A binder for this site has to satisfy two kinds of chemistry at once: strands that expose small side chains and backbone, and a border of acidic and basic residues that are costly to bury without partners. The target is a GFA family protein from Roseateles, and the binder is an antibody Fv, numbered sequentially along each chain. Every structure and outcome here is a model's prediction, not a measurement.

Target: MTATETSDLLASCYCGAVGLHCEANPKSVIHCHCQQCRRLSGAAFTTWLSLPREATVVSGRTNLQQFAPSENGLRHFCMRCGTHVFTEDRRFPDILGVPAGILSSALTAQPSSHYFVSNKATWHACHDDLPKFGGLSGFERIDLA

Starting Fv: VH: EVQLQESGPSLVKPSQTLSLTCSVTGDSRKVPELSWIRKFPGNKLEYMGYIFSNGNIYYHPSLKSRISITRDTSKNQYYLQLNSVTTEDTATYYCASAPYDVWGAGTTVTVSS VL: DIVLTQSPATLSVTPGDSVSLSCRASQSVSYYLHWYQQKSHESPRLLIKYATTSLSGIPSRFSGSGSGTDFTLSINSVETEDFGMYFCQQSYQDLQTFGGGTKLEIK

Predicted complex (target, then binder):
């Protein structure tokens, strides 16, 4: 009997024109409530997978449109269906940020924390017990007594 | 660990179809993208196309009218067909798995009458 | 098409010399630039992936640098087994392309 430790992570845009395949586990899984993430997704927060660039392959790259929200960031979305497939940040050249919502495969890693909670949407209630970070930096622990 | 090996004819006549097989041994789940690449006399490398793990296919625009890349996941095999070959298709053909740290040994195909 | 221009076309050196090989892209490829060595009668061997990442088992004398359009492969203290062809390749687009190669040969 052979034990298989991990399944590869598979993702695609809504229309299927862009695919993503990662052969490694995410380095991290987190929830980001920052204004940029909220406005660019239109959601209460974005759950990010930090995937190693060296283990991640993207197909259908001719169907990607880029948007640079800052000097360091570059977001890639499908130009046909609008799905946000991944983001890059040149300060972290070894990492691709992938919204967890586009996974078509199972994710065994669990989210570890919420960041930028001071920017949380007032209409969204967090009911989990995960550590929560906020303040001016977005990374200050704010849920300890 | 993944290993790749090309197989097929070494001689093909002009106007015929070139058909090659890439056989995968080892952990086939480690093949996110299977690509075909050829090396012409004179050391020029040309990317021909890929089939991705989700089934998406890409072809080089200059080959699009005569190339076909397919797979049989039950046999762990990938296939290249190139129709209507000419002497300019004489090359060594490789299959490779992205991120291209695994290559087959290559198979040299001569197109001649 | 993204054209990769490698220079010089030929580099003649004595073992022990340190050398730099250039690859210039016609437009930005971000970090999606890879370096291969190919010796006579062998398949290409990936040395550096994503501009700067060395593969396991590659001698430490090989290193890569650059991003965007200008990339360099450096070989510190060339050894006799290093002679052969070197290619860069971009995977930024679906239409992946290779440079024309640099031949590293003994002087």
């Amino acid at each position: 009997m052979t034990a298989t430790e991990t399944s590869d992570l598979l993702a695609s845009c809504y229309c299927g024109a862009v695919g993503l395949h990662c052969e490694a586990n995410p380095k991290s899984v987190i929830h980001c409530h920052c204004q940029q993430c909220r406005r660019l997704s239109g959601a209460a927060f974005t759950t990010w997978l930090s995937l190693p660039r060296e283990a991640t392959v993207v197909s259908g790259r001719t169907n990607l449109q880029q948007f640079a929200p800052s000097e360091n960031g570059l977001r890639h979305f499908c130009m046909r269906c609008g799905t946000h497939v991944f983001t890059e940040d040149r300060r972290f050249p070894d990492i691709l940020g992938v919204p967890a919502g586009i996974l078509s495969s199972a994710l065994t890693a669990q989210p570890s924390s919420h960041y930028f909670v001071s920017n949380k949407a007032t209409w969204h209630a967090c009911h989990d017990d995960l550590p929560k970070f906020g303040g001016l930096s977005g990374f200050e622990r704010i849920d300890l007594a | 660990e993944v290993q790749l090996q090309e197989s097929g004819p070494s001689l093909v006549k002009p106007s015929q179809t070139l058909s090659l097989t890439c056989s995968v041994t080892g952990d086939s789940r480690k093949v996110p993208e299977l690509s075909w690449i050829r090396k012409f006399p004179g050391n020029k490398l040309e990317y021909m196309g890929y089939i991705f793990s989700n089934g998406n296919i890409y072809y080089h625009p200059s080959l699009k009218s005569r190339i076909s890349i397919t797979r049989d996941t039950s046999k762990n095999q990938y296939y290249l067909q190139l129709n209507s070959v000419t002497t300019e298709d004489t090359a060594t053909y490789y299959c490779a798995s992205a991120p291209y740290d695994v290559w087959g040994a290559g198979t040299t195909v001569t197109v001649s009458s | 098409d993204i054209v990769l221009t490698q220079s010089p076309a030929t580099l003649s050196v004595t073992p022990g010399d340190s050398v730099s090989l250039s690859c210039r892209a016609s437009q930005s490829v971000s970090y999606y630039l890879h370096w291969y060595q190919q010796k006579s009668h062998e398949s290409p061997r990936l040395l550096i992936k994503y501009a700067t990442t060395s593969l396991s088992g590659i001698p430490s004398r090989f290193s890569g640098s650059g991003s965007g359009t200008d990339f360099t492969l450096s070989i510190n203290s060339v050894e006799t087994e290093d002679f052969g062809m070197y290619f860069c390749q971009q995977s930024y687009q679906d239409l992946q392309t290779f440079g024309g190669g640099t031949k590293l040969e003994i002087k």

The first variant pairs VH F52Y with VL Y50W. F52 lies across target G19, L20, H21 and V57 through S59, while VL Y50 rests against target R53 and E54. Predicted affinity falls sharply. No reliable pose emerges; either enlarged ring could be crowding its site.

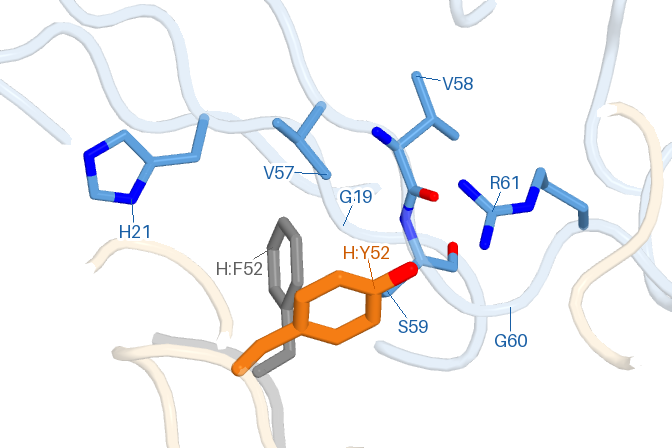
VH F52Y overlaid on the earlier pose near target G19, H21 and V57 through R61, with the old side chain gray, the new orange and the target blue. Throughout, dashed lines are the polar contacts of just the one model drawn; the text follows the consensus of the predictions, so the two can differ.

VH Y50S changes a CDR-H2 tyrosine that touches target S59 and hydrogen bonds to the G60 backbone. It scores far below the baseline, with no dependable placement on the target. Serine keeps a hydroxyl but probably lacks the reach to use it.

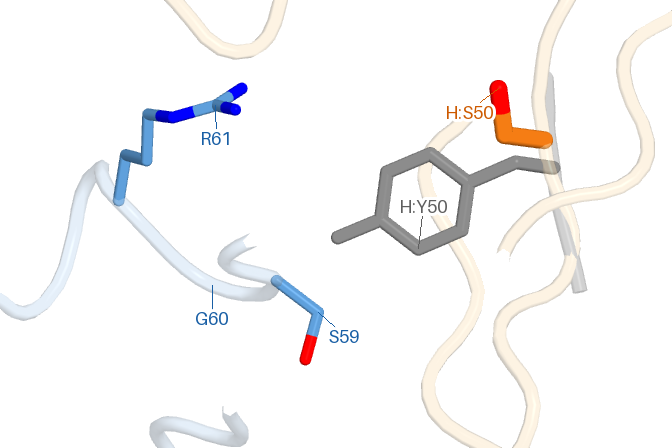
VH Y50S beside target S59, G60 and R61.

VH Y50W/S53Y comes with VL S91A. Besides the Y50 contacts, this involves S53's hydrogen bond to target H21 and S91's backbone bond to target R61. The variant is predicted to bind much more weakly, and its pose is uncertain. Tryptophan lacks tyrosine's hydroxyl, though any of the three changes could contribute.

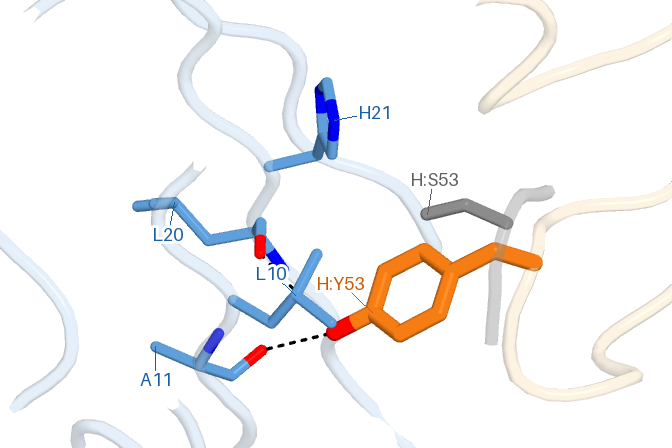
VH S53Y with target L10, A11, L20 and H21.

VH Y100K replaces a CDR-H3 residue with no consistent target contact. Predicted affinity rises, making this the baseline. The lysine meets target E23, VH P99 gains contact with target E23 and A55, and VL Y32 bonds to target E88, while VH A98 eases off target V57. A positive charge plausibly suits this acidic spot, although no salt bridge appears.

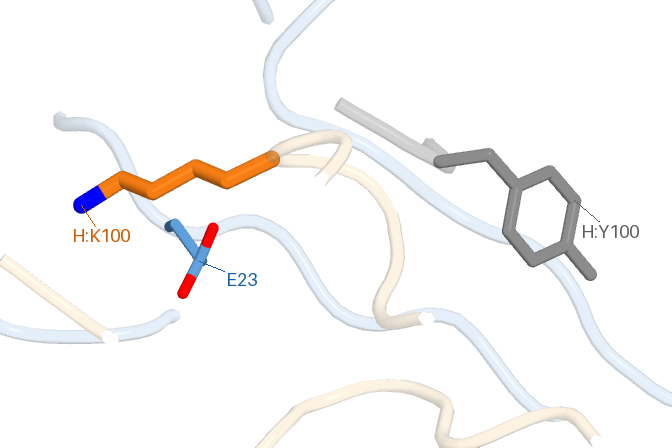
VH Y100K near target E23, with the old binder overlaid on the new pose.

Next is VH R29Y/K100Y with VL D94N. R29 touches target T6, K100 touches target E23, and VL D94 bonds to the backbone of target G60, R61 and T62 and to the T62 side chain. The combination badly underperforms in silico, yielding no trustworthy pose. It undoes the previous gain, and asparagine may suit backbone NH groups less than a carboxylate does, but the effects cannot be separated.

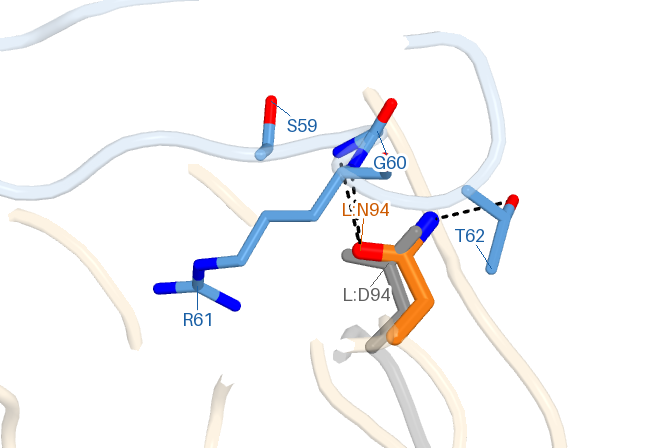
VL D94N at target S59 through T62.

VH Y58F and VL T53K alter peripheral positions: Y58 has no lasting contact, and T53 grazes the target's D94. The pair scores above the baseline and is carried forward. F58 stays out of contact, while K53 forms a salt bridge to that target aspartate. The bridge is the likelier explanation, though neither substitution is tested alone.

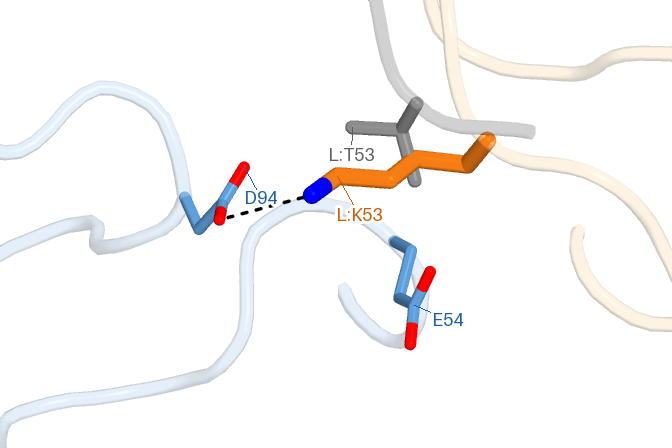
VL T53K with target E54 and D94.

VH S53Y now returns by itself, replacing the serine bonded to target H21. It is predicted to impair binding. The tyrosine reaches target L10 and bonds to the A11 and L20 backbone, but the H21 hydrogen bond disappears, as does VH F52's contact with H21. The new interactions apparently do not repay that disturbance.

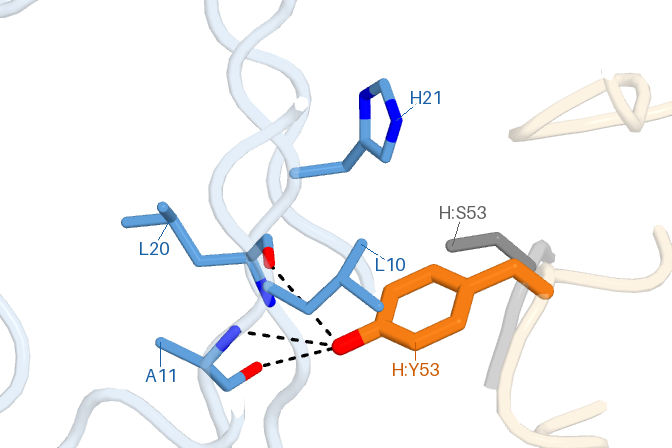
VH S53Y among target L10, A11, L20 and H21.

VL Y32E changes a CDR-L1 tyrosine that bonds to target R53 and leans on R61. Predicted affinity is essentially unchanged, and the tyrosine stays. Glutamate forms salt bridges with both arginines, which may only offset the lost ring packing and the cost of stripping water from the charges.

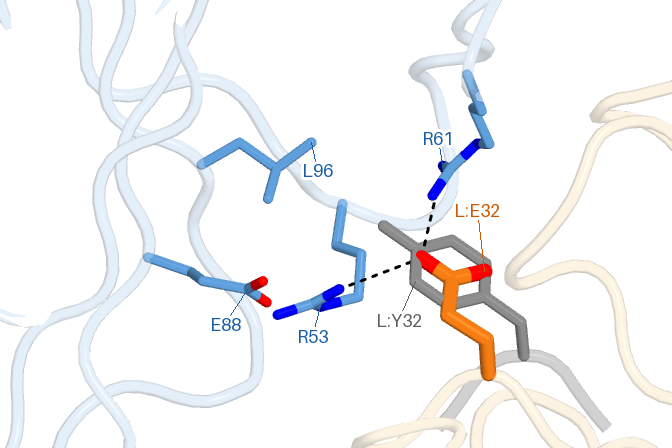
VL Y32E with target R53, R61, E88 and L96.

VH A98M/P99A is combined with VL S91G. P99 sits against target E23, A55 and V57, whereas A98 and S91 only brush target V57 and R61, respectively. This variant scores below the baseline. A99 keeps faint contact, M98 and G91 have none that persists, and VH Y50 loses its bond to target G60. Losing proline's shape and rigidity is one plausible cause.

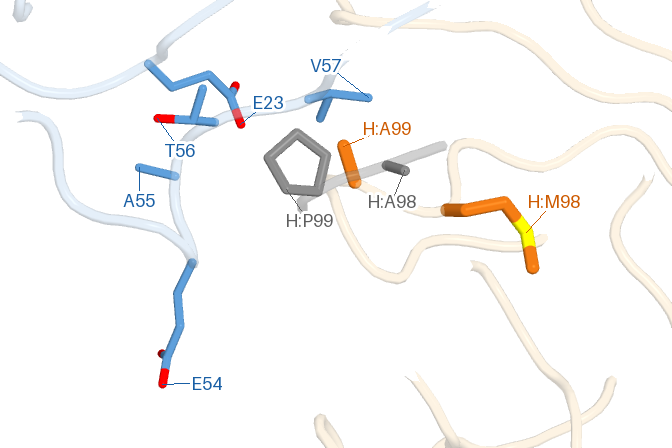
VH A98M/P99A near target E23 and E54 through V57.

VH F52W enlarges the ring spanning the target strands around H21 and V57. Predicted affinity drops steeply. Tryptophan touches the same residues, and two neighbors lose some packing, which hardly explains so large a fall. Together with the earlier F52Y variant, it suggests a close fit to phenylalanine.

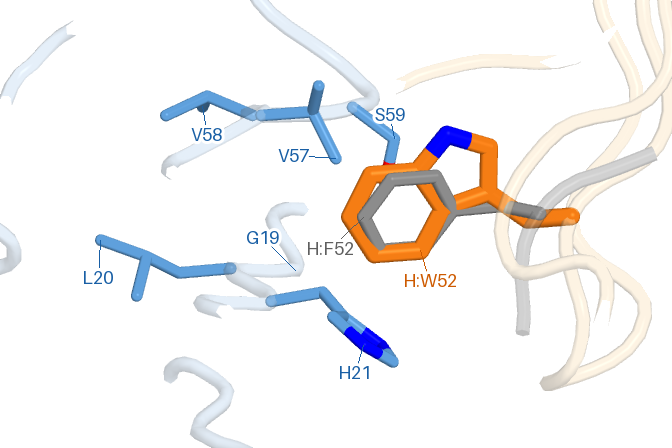
VH F52W over target G19 through H21 and V57 through S59.

VH R29E reverses a CDR-H1 charge that lightly touches target T6 and D8. The result is predicted to bind more weakly. Glutamate makes no stable contact, perhaps because target D8 repels it.

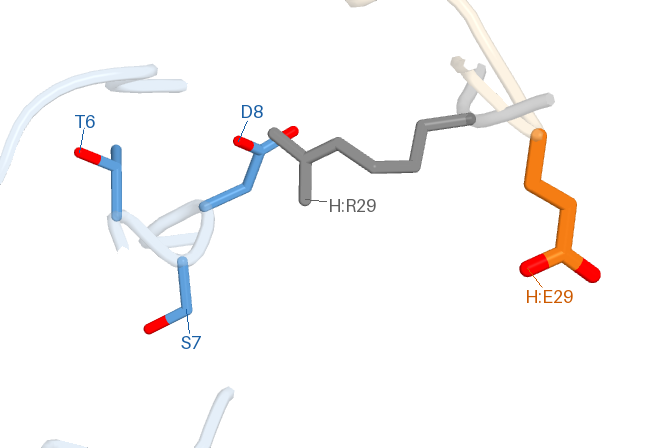
VH R29E near target T6, S7 and D8.

VH E33L/A98Q arrives with VL Y31G. E33 lies against target V57, A98 skims the same valine, and Y31 grazes target R53, R90 and P93. The trio outperforms the baseline in silico and replaces it. L33 keeps the V57 contact, Q98 remains marginal, and G31 is out of reach. Leucine is a more natural neighbor for valine than a carboxylate is, but the gain belongs to the set.

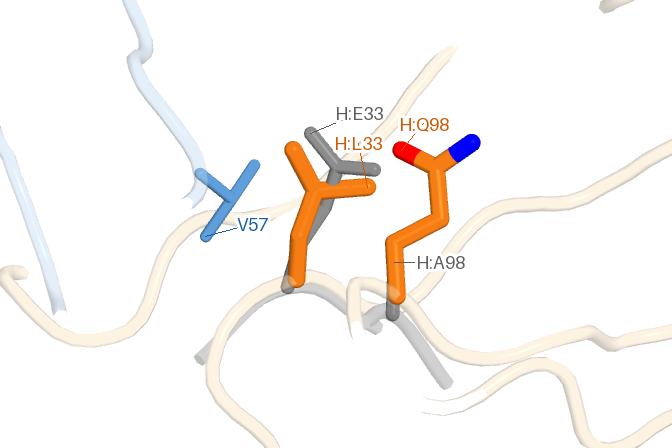
VH E33L/A98Q beside target V57.

VH P32A/P99L is tried with VL Y32N. P32 contacts target H21 and E23, P99 covers target E23 and A55 through V57, and Y32 bonds to target R53, R61 and E88. The variant scores well below the baseline, a large drop. A32 retains only H21, L99 only V57, and N32 scarcely reaches the arginines. Three thinned contacts seem to outweigh a new salt bridge from VH K100 to target E23.

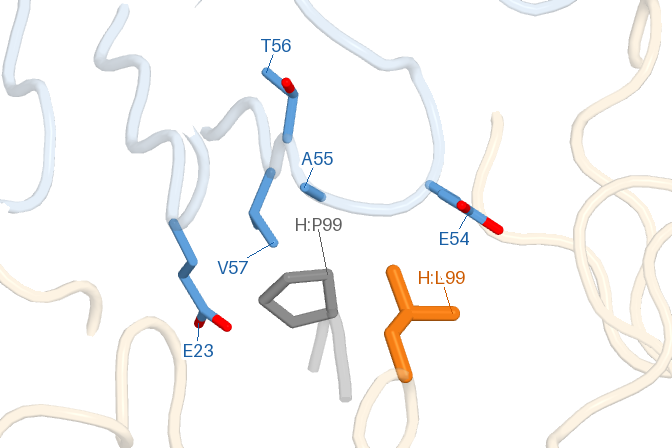
VH P99L with target E23 and E54 through V57.

VH S53N/N54G is joined by VL D94L. S53 bonds to target H21, N54 brushes target G19, and VL D94 grips the target's G60 to T62 loop. Predicted affinity falls a long way. The Fv adopts a different pose, with N53 and G54 disengaged and L94 against target P93 and D94. Leucine's side chain cannot hydrogen bond, which may help release the original loop.

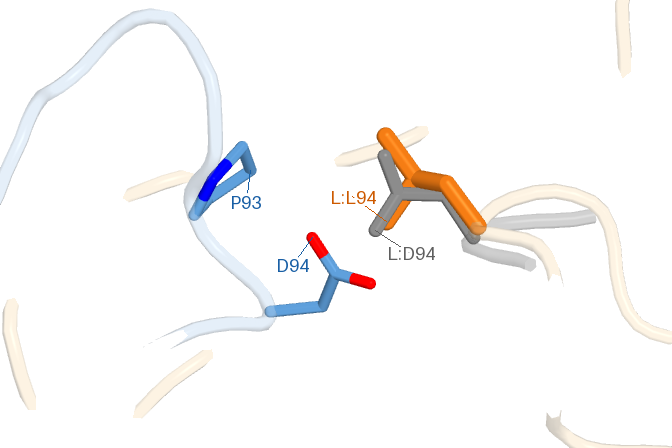
VL D94L near target P93 and D94, with the old binder overlaid on the new pose.

The best design overall carries VH E33L/Y58F/A98Q/Y100K and VL Y31G/T53K. It is predicted to bind far more tightly than the starting Fv, with a confidently modelled interface.

Final Fv: VH: EVQLQESGPSLVKPSQTLSLTCSVTGDSRKVPLLSWIRKFPGNKLEYMGYIFSNGNIFYHPSLKSRISITRDTSKNQYYLQLNSVTTEDTATYYCASQPKDVWGAGTTVTVSS VL: DIVLTQSPATLSVTPGDSVSLSCRASQSVSGYLHWYQQKSHESPRLLIKYATKSLSGIPSRFSGSGSGTDFTLSINSVETEDFGMYFCQQSYQDLQTFGGGTKLEIK

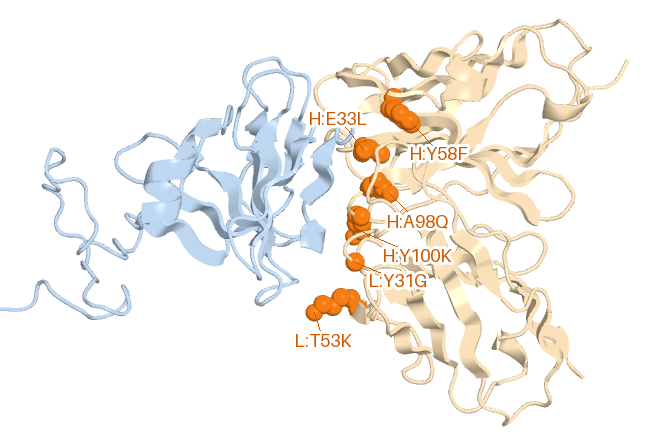
The final complex, with the target pale blue, the binder pale orange and the changed side chains as orange spheres.

The predictions favor a conserved CDR-H2 core: phenylalanine at VH 52 across the target strands, tyrosine at VH 50 reaching the target G60 backbone, and a small serine at VH 53 for target H21. They also favor keeping the prolines at VH 32 and 99 and the aspartate at VL 94, although those are only changed in combinations. Against the target's arginines, VL 32 accepts tyrosine or glutamate.

The modelled gains come with matching the surrounding chemistry: lysine at VH 100 near target E23 and, less certainly, lysine at VL 53 for target D94 and leucine at VH 33 for target V57. The predictions argue against bulkier rings in CDR-H2, shortening VH Y50, and placing an acid at VH 29 near target D8.